# Nanobody substitutions against a DUF3820 family protein

Target, a DUF3820 family protein from Bacteroidota (possibly one domain of it): MDFDPREQLLKLAHAKMPFGKYEGRFLVDLPEYYVIWLKNNRLPQGLLGRQILEVYELKLNGMESILRELRSRYRKP

Starting nanobody (VHH), numbered sequentially rather than by an antibody scheme: QVQLQESGGGLVQPGGSLRLSCAASGFTFLIYAMRWYRQAPGEEREFVAFISRATGTTNYADSVKGRFTISRDNGKNTLYLQMNSLKPEDTAVYFCVATTLNLEDSWGQGTQVTVSS

Structure prediction before any mutation:
């Protein structure tokens, strides 16, 4: 029953948009306006929606580069 | 560096309540998620509760679901654990843990909770 935030964070670092205008782009690389629009209008259910909210907060705090470093340093889980 | 300090532990009778606090300081902007663990004498550390910084998504060990509530005060960089309906089996040292965006865990020193008649 342990929840492993390391695994969750690495999954986020490698997650890609599965549909729409930016299909195939890493979530962290989605434009801010698009992340805001999804959050306010069409937030996906489940894991993807939570990951988009995580990306939104990282962008608000200017922490995208940390996530990009993790992606380059660690392989997709 | 993230530093964590727990407080709020103590002695309580079965059925009682306690609220634990964990104050975070240092590079708190690096915190991705926070957890509570506990350790009873002679046992391994056991997961209790999790909260994500960004979404407030929570998860609980089955043994505490419905009795314990994890929460955060974003303005104070403080993590809480509200413990209700306490049982002797909840007796342990409770640890606050922060996982940072660098994939590192920081642990507090722990606070003792004792549930006894």
């Amino acid at each position: 029953m342990d929840f492993d935030p390391r695994e969750q964070l690495l999954k986020l670092a490698h997650a890609k948009m599965p549909f729409g205008k930016y299909e195939g782009r890493f979530l962290v690389d989605l434009p801010e306006y698009y992340v805001i629009w999804l959050k306010n209008n069409r937030l996906p259910q489940g894991l993807l929606g939570r990951q988009i909210l995580e990306v939104y907060e990282l962008k608000l705090n200017g922490m995208e580069s940390i996530l990009r470093e993790l992606r380059s340093r660690y392989r997709k889980p | 560096q993230v530093q964590l300090q727990e407080s709020g532990g103590g002695l309580v009778q079965p059925g009682g309540s306690l609220r634990l606090s964990c104050a975070a300081s240092g590079f708190t902007f690096l915190i991705y998620a926070m957890r509570w663990y506990r350790q009873a004498p002679g046992e391994e550390r056991e997961f209790v509760a999790f909260i994500s910084r960004a979404t407030g998504t929570t998860n609980y060990a089955d043994s505490v679901k419905g009795r314990f509530t994890i929460s955060r005060d974003n303005g104070k960089n403080t993590l809480y654990l509200q413990m209700n309906s306490l049982k002797p089996e909840d007796t342990a040292v409770y640890f606050c843990v922060a996982t940072t965006l660098n994939l590192e865990d920081s642990w507090g020193q722990g606070t003792q909770v004792t549930v006894s008649s």

Every structure and outcome here reflects how a computational model sees the interface, and none comes from a lab measurement.

## p.Phe29Tyr + p.Leu30Trp

Basically, p.Phe29Tyr + p.Leu30Trp pushes predicted binding upward from the starting design. Both sites are in the binder's CDR1. Tyr29 rests against target Met63 as Phe29 did, while Trp30 lies against target Ile66, which Leu30 only grazed. Elsewhere, binder Tyr32 reaches target Gln8, and framework Lys76 forms a salt bridge with target Glu57.

The larger indole may cover this hydrophobic surface better, though neither substitution is tested alone. This mutant becomes the template, the design on which further substitutions are made.

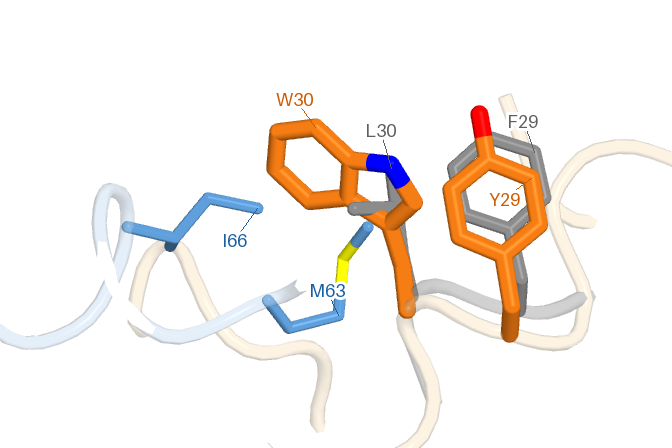
Substitutions p.Phe29Tyr + p.Leu30Trp beside target Met63 and Ile66, with old side chains in gray, new ones in orange and target residues in blue. Each close-up shows one of several predicted models, with close polar atoms joined by dashes; the text goes by what most predictions agree on, which may be fewer bonds.

## p.Arg35Leu + p.Ala54Asn + p.Leu103Thr

If p.Arg35Leu + p.Ala54Asn + p.Leu103Thr is applied to the template, binding is predicted to go down sharply. The mutant cannot be placed reliably on the target, so its contacts are unknown. In the template, binder Arg35 touches target Pro5, and Ala54 in CDR2 sits against target Glu54 and Glu57. Leu103 in CDR3 nestles among target Arg6, Leu9, Leu10, Leu70 and Tyr74.

A short, polar threonine seems ill suited to that largely hydrophobic site, but any of these changes could contribute. The template stays.

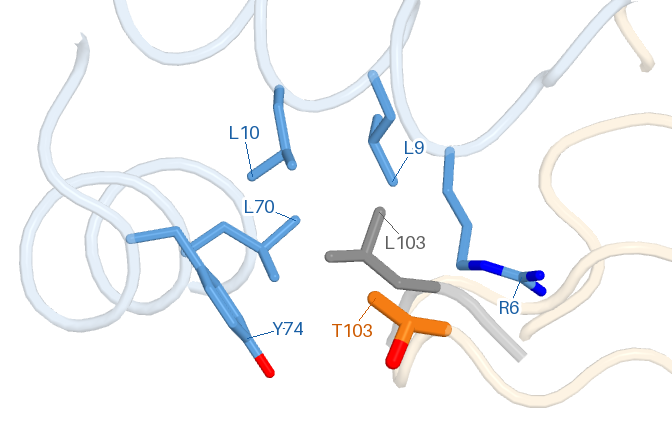
Substitution p.Leu103Thr with target Arg6, Leu9, Leu10, Leu70 and Tyr74.

## p.Tyr29Ile + p.Thr55Ser + p.Leu101Phe

For p.Tyr29Ile + p.Thr55Ser + p.Leu101Phe, predicted binding is much lower. No dependable binding orientation emerges. The template's Tyr29 meets target Met63, its Thr55 meets target Arg50 and Leu53, and its CDR3 Leu101 fits against target Leu9, Leu58 and Met63.

Phenylalanine keeps position 101 hydrophobic, but its rigid ring may not fit where leucine does. That effect cannot be separated from the other changes, and none is kept.

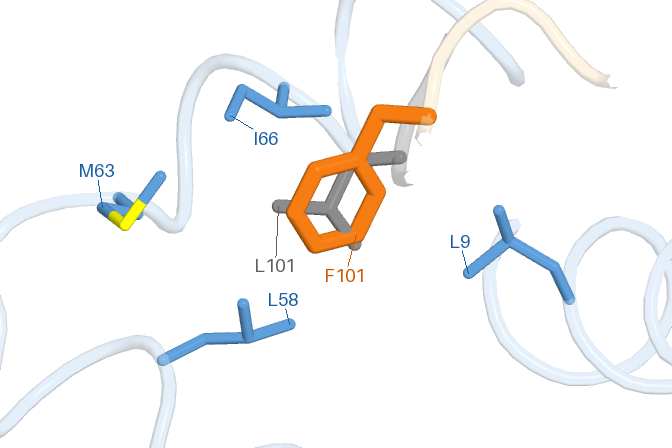
Substitution p.Leu101Phe with target Leu9, Leu58, Met63 and Ile66.

## p.Thr99Phe

The substitution p.Thr99Phe may render the binder more potent than the template, according to the prediction. Thr99 in CDR3 touches only target Pro5, whereas Phe99 extends across Pro5, Arg6 and Leu9 on the same helix. Binder Ala33 loses its contact with target Pro5, and binder Leu103 its contact with target Leu10.

The ring probably buries nonpolar surface that threonine is too short to reach, outweighing those losses. Phe99 joins the template.

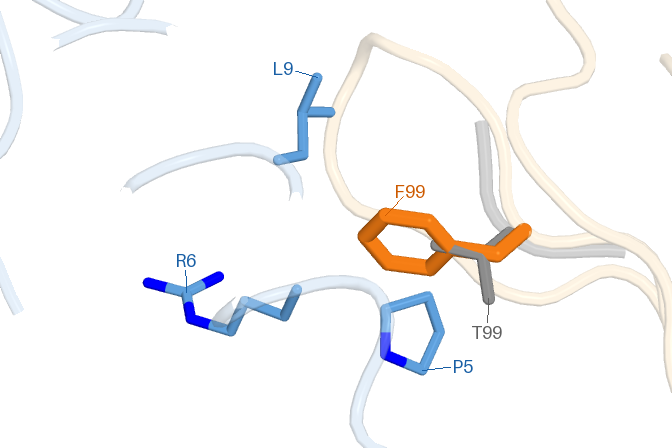
Substitution p.Thr99Phe with target Pro5, Arg6 and Leu9.

## p.Tyr32Ser

One would expect the p.Tyr32Ser mutant to bind far more weakly than the template. Its position on the target becomes uncertain. The template's Tyr32, in CDR1, lies against target Pro5, Gln8, Leu9 and Glu54 and hydrogen-bonds to Glu54.

Serine retains a hydroxyl but lacks the ring that spans these residues, which suggests that the ring's bulk matters. Tyr32 stays.

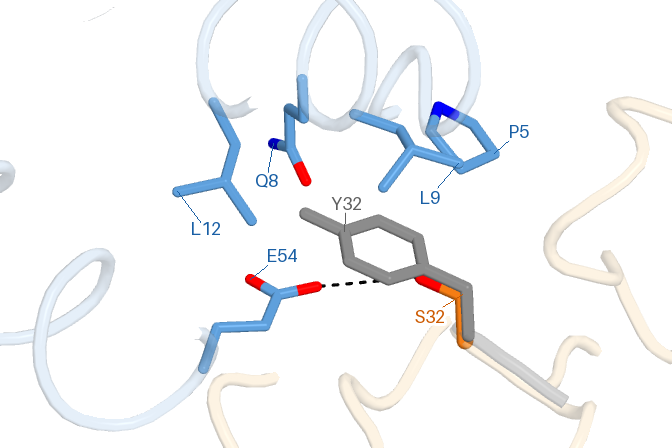
Substitution p.Tyr32Ser with target Pro5, Gln8, Leu9, Leu12 and Glu54.

## p.Trp30Leu + p.Thr55Ser + p.Asn102Arg

The modelled grip of the p.Trp30Leu + p.Thr55Ser + p.Asn102Arg mutant on the target tightens. Binder Leu30 merely brushes target Met63 and Ile66, where Trp30 made fuller contact. Ser55 keeps target Arg50 but gives up Leu53. In CDR3, Arg102 lightly touches target Ile66, whereas Asn102 had no lasting partner. Binder Asn59 also loses target Phe3, and binder Leu101 loses target Ile66.

These mostly reduced contacts do not explain the gain. An arginine might suit the acidic target residues nearby, but its effect is not isolated. All three substitutions enter the template.

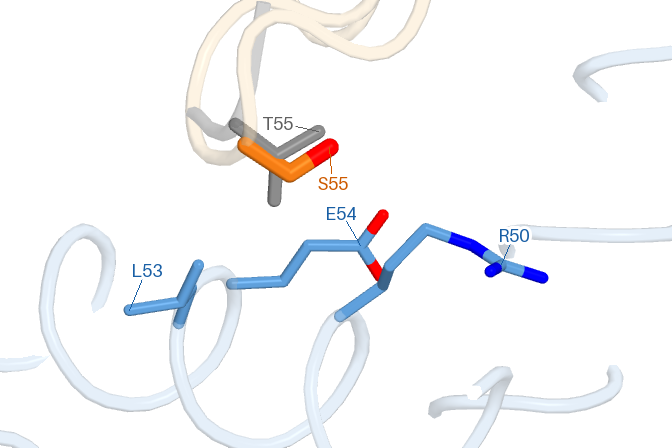
Substitution p.Thr55Ser with target Arg50, Leu53 and Glu54.

## p.Tyr32Arg

Basically, p.Tyr32Arg pushes predicted binding downward. Binder Arg32 forms salt bridges with target Glu54 and Glu57 and still touches Leu9, but it loses tyrosine's contacts with Pro5 and Gln8. Binder Ser52 gains a hydrogen bond to target Glu54, and Leu101 regains target Ile66.

Matching the target's charge apparently does not repay the loss of a flat aromatic surface, perhaps because charged groups are costly to pull out of water. The template is unchanged.

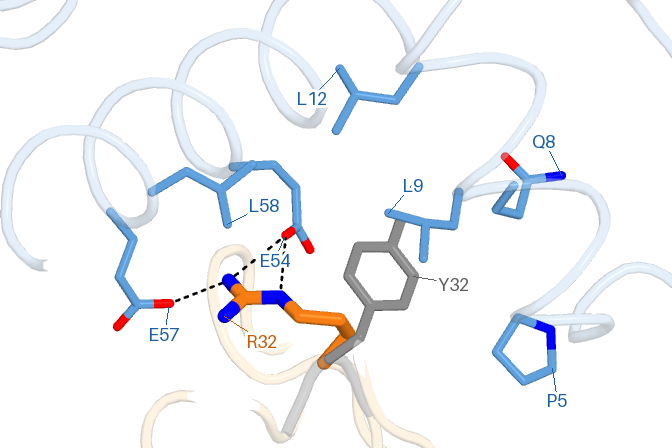
Substitution p.Tyr32Arg with target Pro5, Gln8, Leu9, Glu54 and Glu57.

## p.Leu103Trp

If p.Leu103Trp is applied to the template, binding is expected to go down steeply. Binder Trp103 still meets target Arg6, Leu9, Leu10 and Leu70, but no longer Tyr74. Binder Tyr32 comes away from target Pro5, while Leu101 picks up target Ile66 and Asp105 forms a salt bridge with target Arg6.

So much contact survives that the size of the drop is only partly explained. The indole may be too bulky for a site that fits leucine, unsettling the neighbouring loops. Leu103 stays.

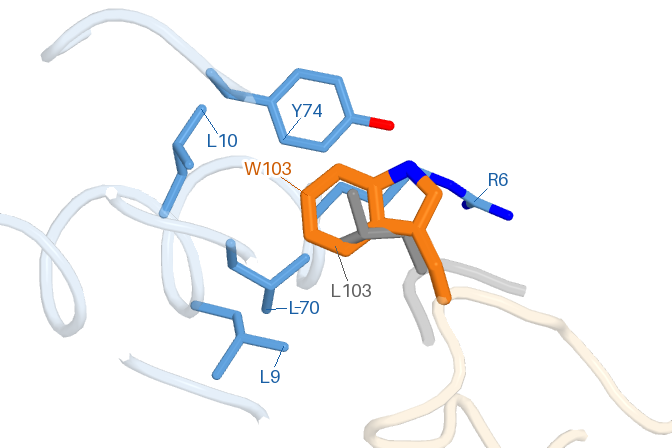
Substitution p.Leu103Trp with target Arg6, Leu9, Leu10, Leu70 and Tyr74.

## p.Tyr32Phe + p.Arg53Thr

For p.Tyr32Phe + p.Arg53Thr, predicted binding is about steady. Binder Phe32 keeps the contacts with target Pro5, Gln8, Leu9 and Glu54, without the hydrogen bond to Glu54. In CDR2, Thr53 has no lasting target contact, so Arg53's salt bridge with target Glu57 disappears.

Both polar interactions seem dispensable while position 32 keeps its ring, although opposing effects could be cancelling. With no clear gain, the template stays.

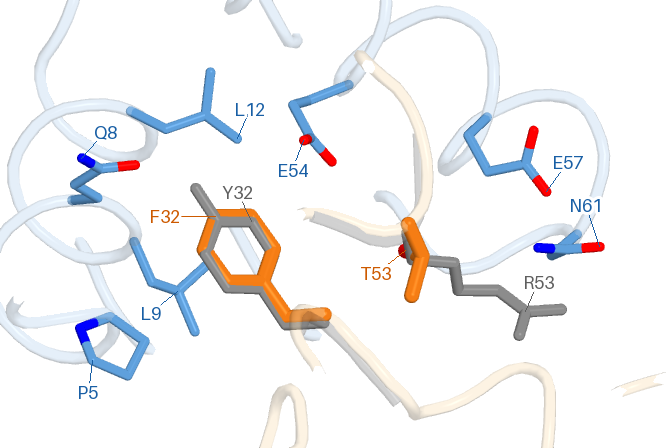
Substitutions p.Tyr32Phe + p.Arg53Thr with target Pro5, Gln8, Leu9, Glu54 and Glu57.

## p.Ala54Thr + p.Leu101Val

The pair p.Ala54Thr + p.Leu101Val may render the binder much less potent than the template, going by the prediction. Binder Ala54 touches target Glu54 and Glu57, with a backbone hydrogen bond to Glu57. Thr54 instead touches Leu53 and Glu57 and lacks that bond. Binder Val101 meets target Met63 and Ile66 but no longer reaches Leu9 or Leu58, and binder Leu103 also loses Leu9.

Valine may be too short for its hydrophobic site, and threonine too large for a close backbone approach. Either could account for the drop, and both are discarded.

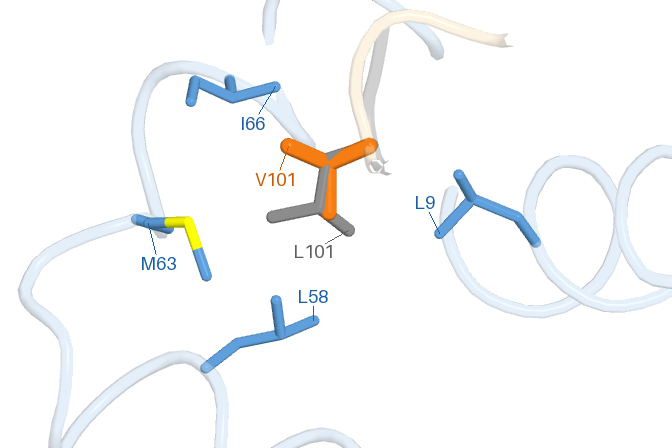
Substitution p.Leu101Val with target Leu9, Leu58, Met63 and Ile66.

## p.Tyr29Ser + p.Tyr32Phe + p.Arg53Thr

One would expect the p.Tyr29Ser + p.Tyr32Phe + p.Arg53Thr mutant to bind about as tightly as the template. Binder Ser29 touches target Asn61 instead of Met63, and neighbouring Leu30 settles against Met63. Phe32 retains target Gln8, Leu9 and Glu54 but loses Pro5 and the hydrogen bond. Thr53 again gives up the salt bridge with target Glu57, while binder Ser52 hydrogen-bonds to target Glu54.

Since the same mutant without p.Tyr29Ser is also level with the template, a ring at position 29 appears unnecessary, possibly because Leu30 takes over. The template is retained.

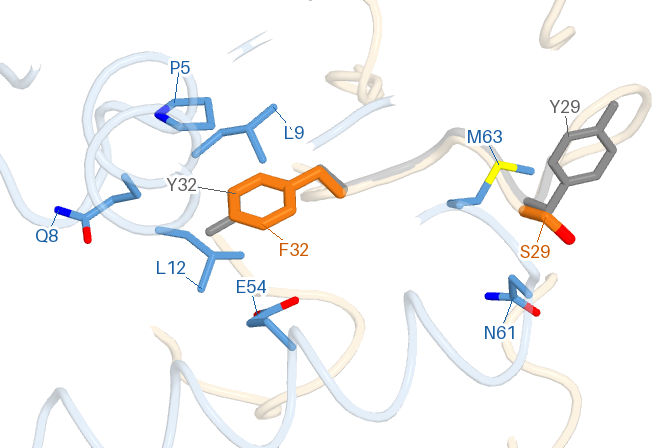
Substitutions p.Tyr29Ser + p.Tyr32Phe with target Gln8, Leu9, Glu54, Asn61 and Met63.

## p.Tyr29Ser + p.Tyr32Phe + p.Ser52Gly + p.Arg53Thr

The predicted grip of the p.Tyr29Ser + p.Tyr32Phe + p.Ser52Gly + p.Arg53Thr mutant on the target tightens. As before, binder Ser29 moves to target Asn61, Leu30 covers Met63, and Phe32 lies against Gln8, Leu9 and Glu54. Thr53 only skims target Glu57, and binder Asn59 regains target Phe3. Neither the template's Ser52 nor the new Gly52 holds a steady target contact.

Only p.Ser52Gly distinguishes this mutant from the previous one, so it appears to supply the gain in this background. The effect is presumably indirect, with glycine letting CDR2 adopt a better shape. All four substitutions enter the template.

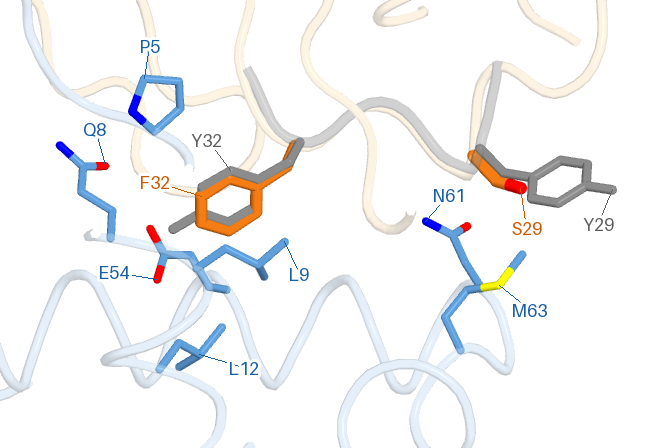
Substitutions p.Tyr29Ser + p.Tyr32Phe with target Gln8, Leu9, Glu54, Asn61 and Met63.

## p.Phe32Tyr + p.Ser55Thr

Basically, p.Phe32Tyr + p.Ser55Thr leaves predicted binding about where it is. Binder Tyr32 recovers target Pro5 and the hydrogen bond to Glu54. Thr55 adds target Leu53 and Glu54 to its contact with Arg50, while binder Thr57 loses Arg50.

The extra contacts bring no clear benefit, again suggesting that the hydroxyl at position 32 is optional. The template keeps Phe32 and Ser55.

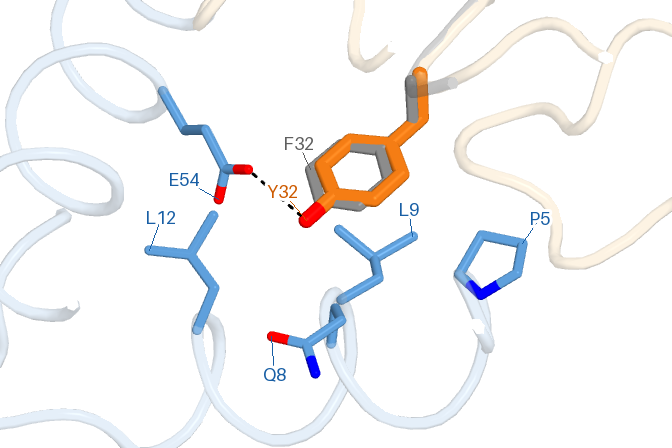
Substitution p.Phe32Tyr with target Pro5, Gln8, Leu9, Leu12 and Glu54.

## p.Leu101Ala

If p.Leu101Ala is applied to the template, binding is predicted to go down by a wide margin. The model finds no convincing arrangement for the complex. The template's Leu101 sits among target Leu9, Leu58, Met63 and Ile66, a hydrophobic cluster that alanine's methyl group could hardly fill.

This lone substitution marks Leu101 as a likely anchor, consistent with the earlier mutants carrying phenylalanine or valine there. Leu101 stays.

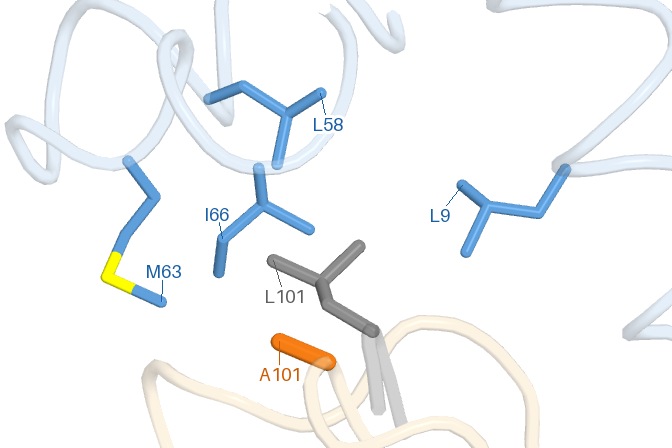
Substitution p.Leu101Ala with target Leu9, Leu58, Met63 and Ile66.

## p.Leu30Glu + p.Phe50Glu + p.Thr53Asp + p.Thr57Val

For p.Leu30Glu + p.Phe50Glu + p.Thr53Asp + p.Thr57Val, computed binding is far lower. Binder Glu30 only grazes target Met63. Glu50 keeps a faint contact with target Phe3, where Phe50 covered both Phe3 and Pro5. Asp53 brings a negative charge close to target Glu57, while Val57 touches target Arg50 as Thr57 did. The binder shifts, with Ser29 losing target Asn61 and Phe99 losing target Arg6 and Leu9.

Carboxylates facing nonpolar or acidic surfaces are plausible causes, though their shares are unknown. None of these substitutions is kept.

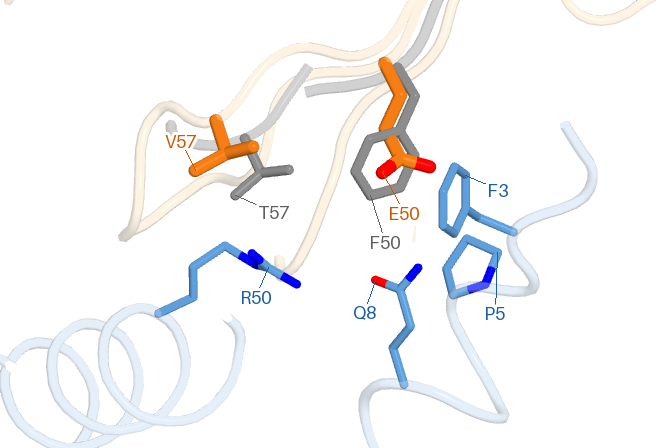
Substitutions p.Phe50Glu + p.Thr57Val with target Phe3, Pro5, Gln8 and Arg50.

## p.Phe32Tyr + p.Phe50Pro + p.Asn59Ser + p.Leu103Ile

The combination p.Phe32Tyr + p.Phe50Pro + p.Asn59Ser + p.Leu103Ile may render the binder far less potent than the template in modelled binding. No trustworthy placement results. In the template, Phe32 meets target Gln8, Leu9 and Glu54, and Phe50 covers target Phe3 and Pro5. Asn59 touches target Phe3 and hydrogen-bonds to the backbone of target Met1, while Leu103 occupies the site around target Leu10 and Leu70.

Tyrosine is tolerated at position 32 in other mutants, so suspicion falls on the rest. Proline could distort the strand at position 50, serine may not reach Met1, and isoleucine branches differently from leucine. The template stays.

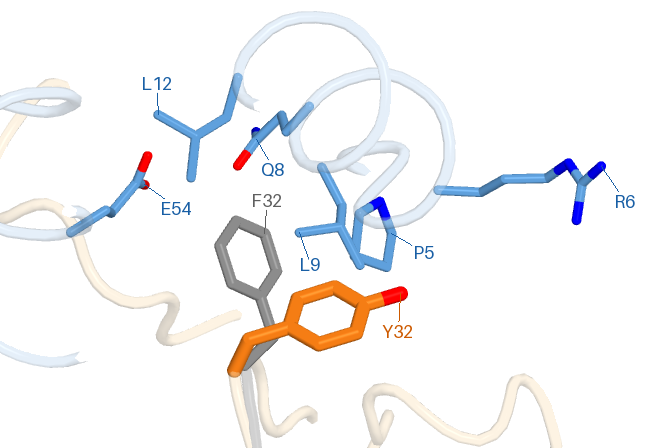
Substitution p.Phe32Tyr, with the mutant laid onto the template's pose, beside target Pro5, Gln8, Leu9 and Glu54.

## Resulting design

The best design is the template established by p.Tyr29Ser + p.Tyr32Phe + p.Ser52Gly + p.Arg53Thr: QVQLQESGGGLVQPGGSLRLSCAASGFTSLIFAMRWYRQAPGEEREFVAFIGTASGTTNYADSVKGRFTISRDNGKNTLYLQMNSLKPEDTAVYFCVAFTLRLEDSWGQGTQVTVSS

It also carries p.Thr55Ser, p.Thr99Phe and p.Asn102Arg, with position 30 back at its original leucine. It is predicted to bind far better than the starting nanobody, through a confidently modelled interface in which binder Arg102 touches target Ile66 and forms a salt bridge with target Glu69.

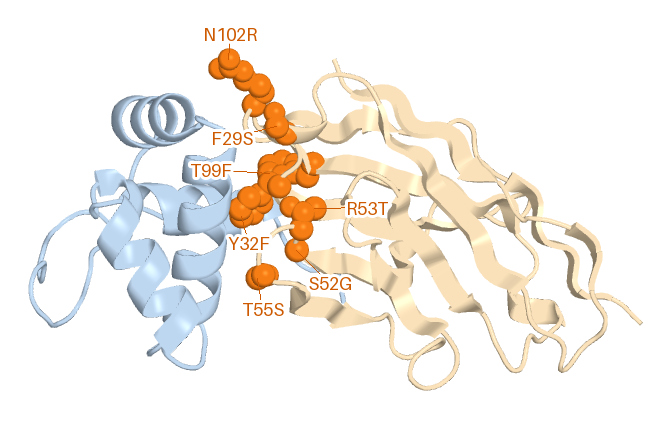
The whole final complex, with the target in pale blue, the binder in pale orange and side chains that differ from the start as orange spheres.

## What the target wants from a binder

The predictions favor well-fitted hydrophobic side chains around target Leu9. In CDR3, that means phenylalanine at 99 over target Pro5, Arg6 and Leu9, leucine at 101 against Leu58, Met63 and Ile66, and leucine at 103 against Leu10, Leu70 and Tyr74. In CDR1, position 32 needs an aromatic ring, and phenylalanine and tyrosine serve about equally.

In CDR2, the predictions favor glycine at 52. They also support keeping Phe50 over target Phe3 and Pro5, and a small Ala54 beside target Glu54 and Glu57, although that evidence comes only from combined substitutions. Binder positions 29, 53 and 55 are more forgiving. Binder Lys76 and Arg102 pair with target Glu57 and Glu69, but neither salt bridge is tested alone.

The predictions disfavor shrinking Leu101, enlarging Leu103 to tryptophan, and trading the ring at 32 for serine or arginine, even when new salt bridges form. With less certainty, they also argue against placing acidic side chains near target Phe3, Met63 or Glu57.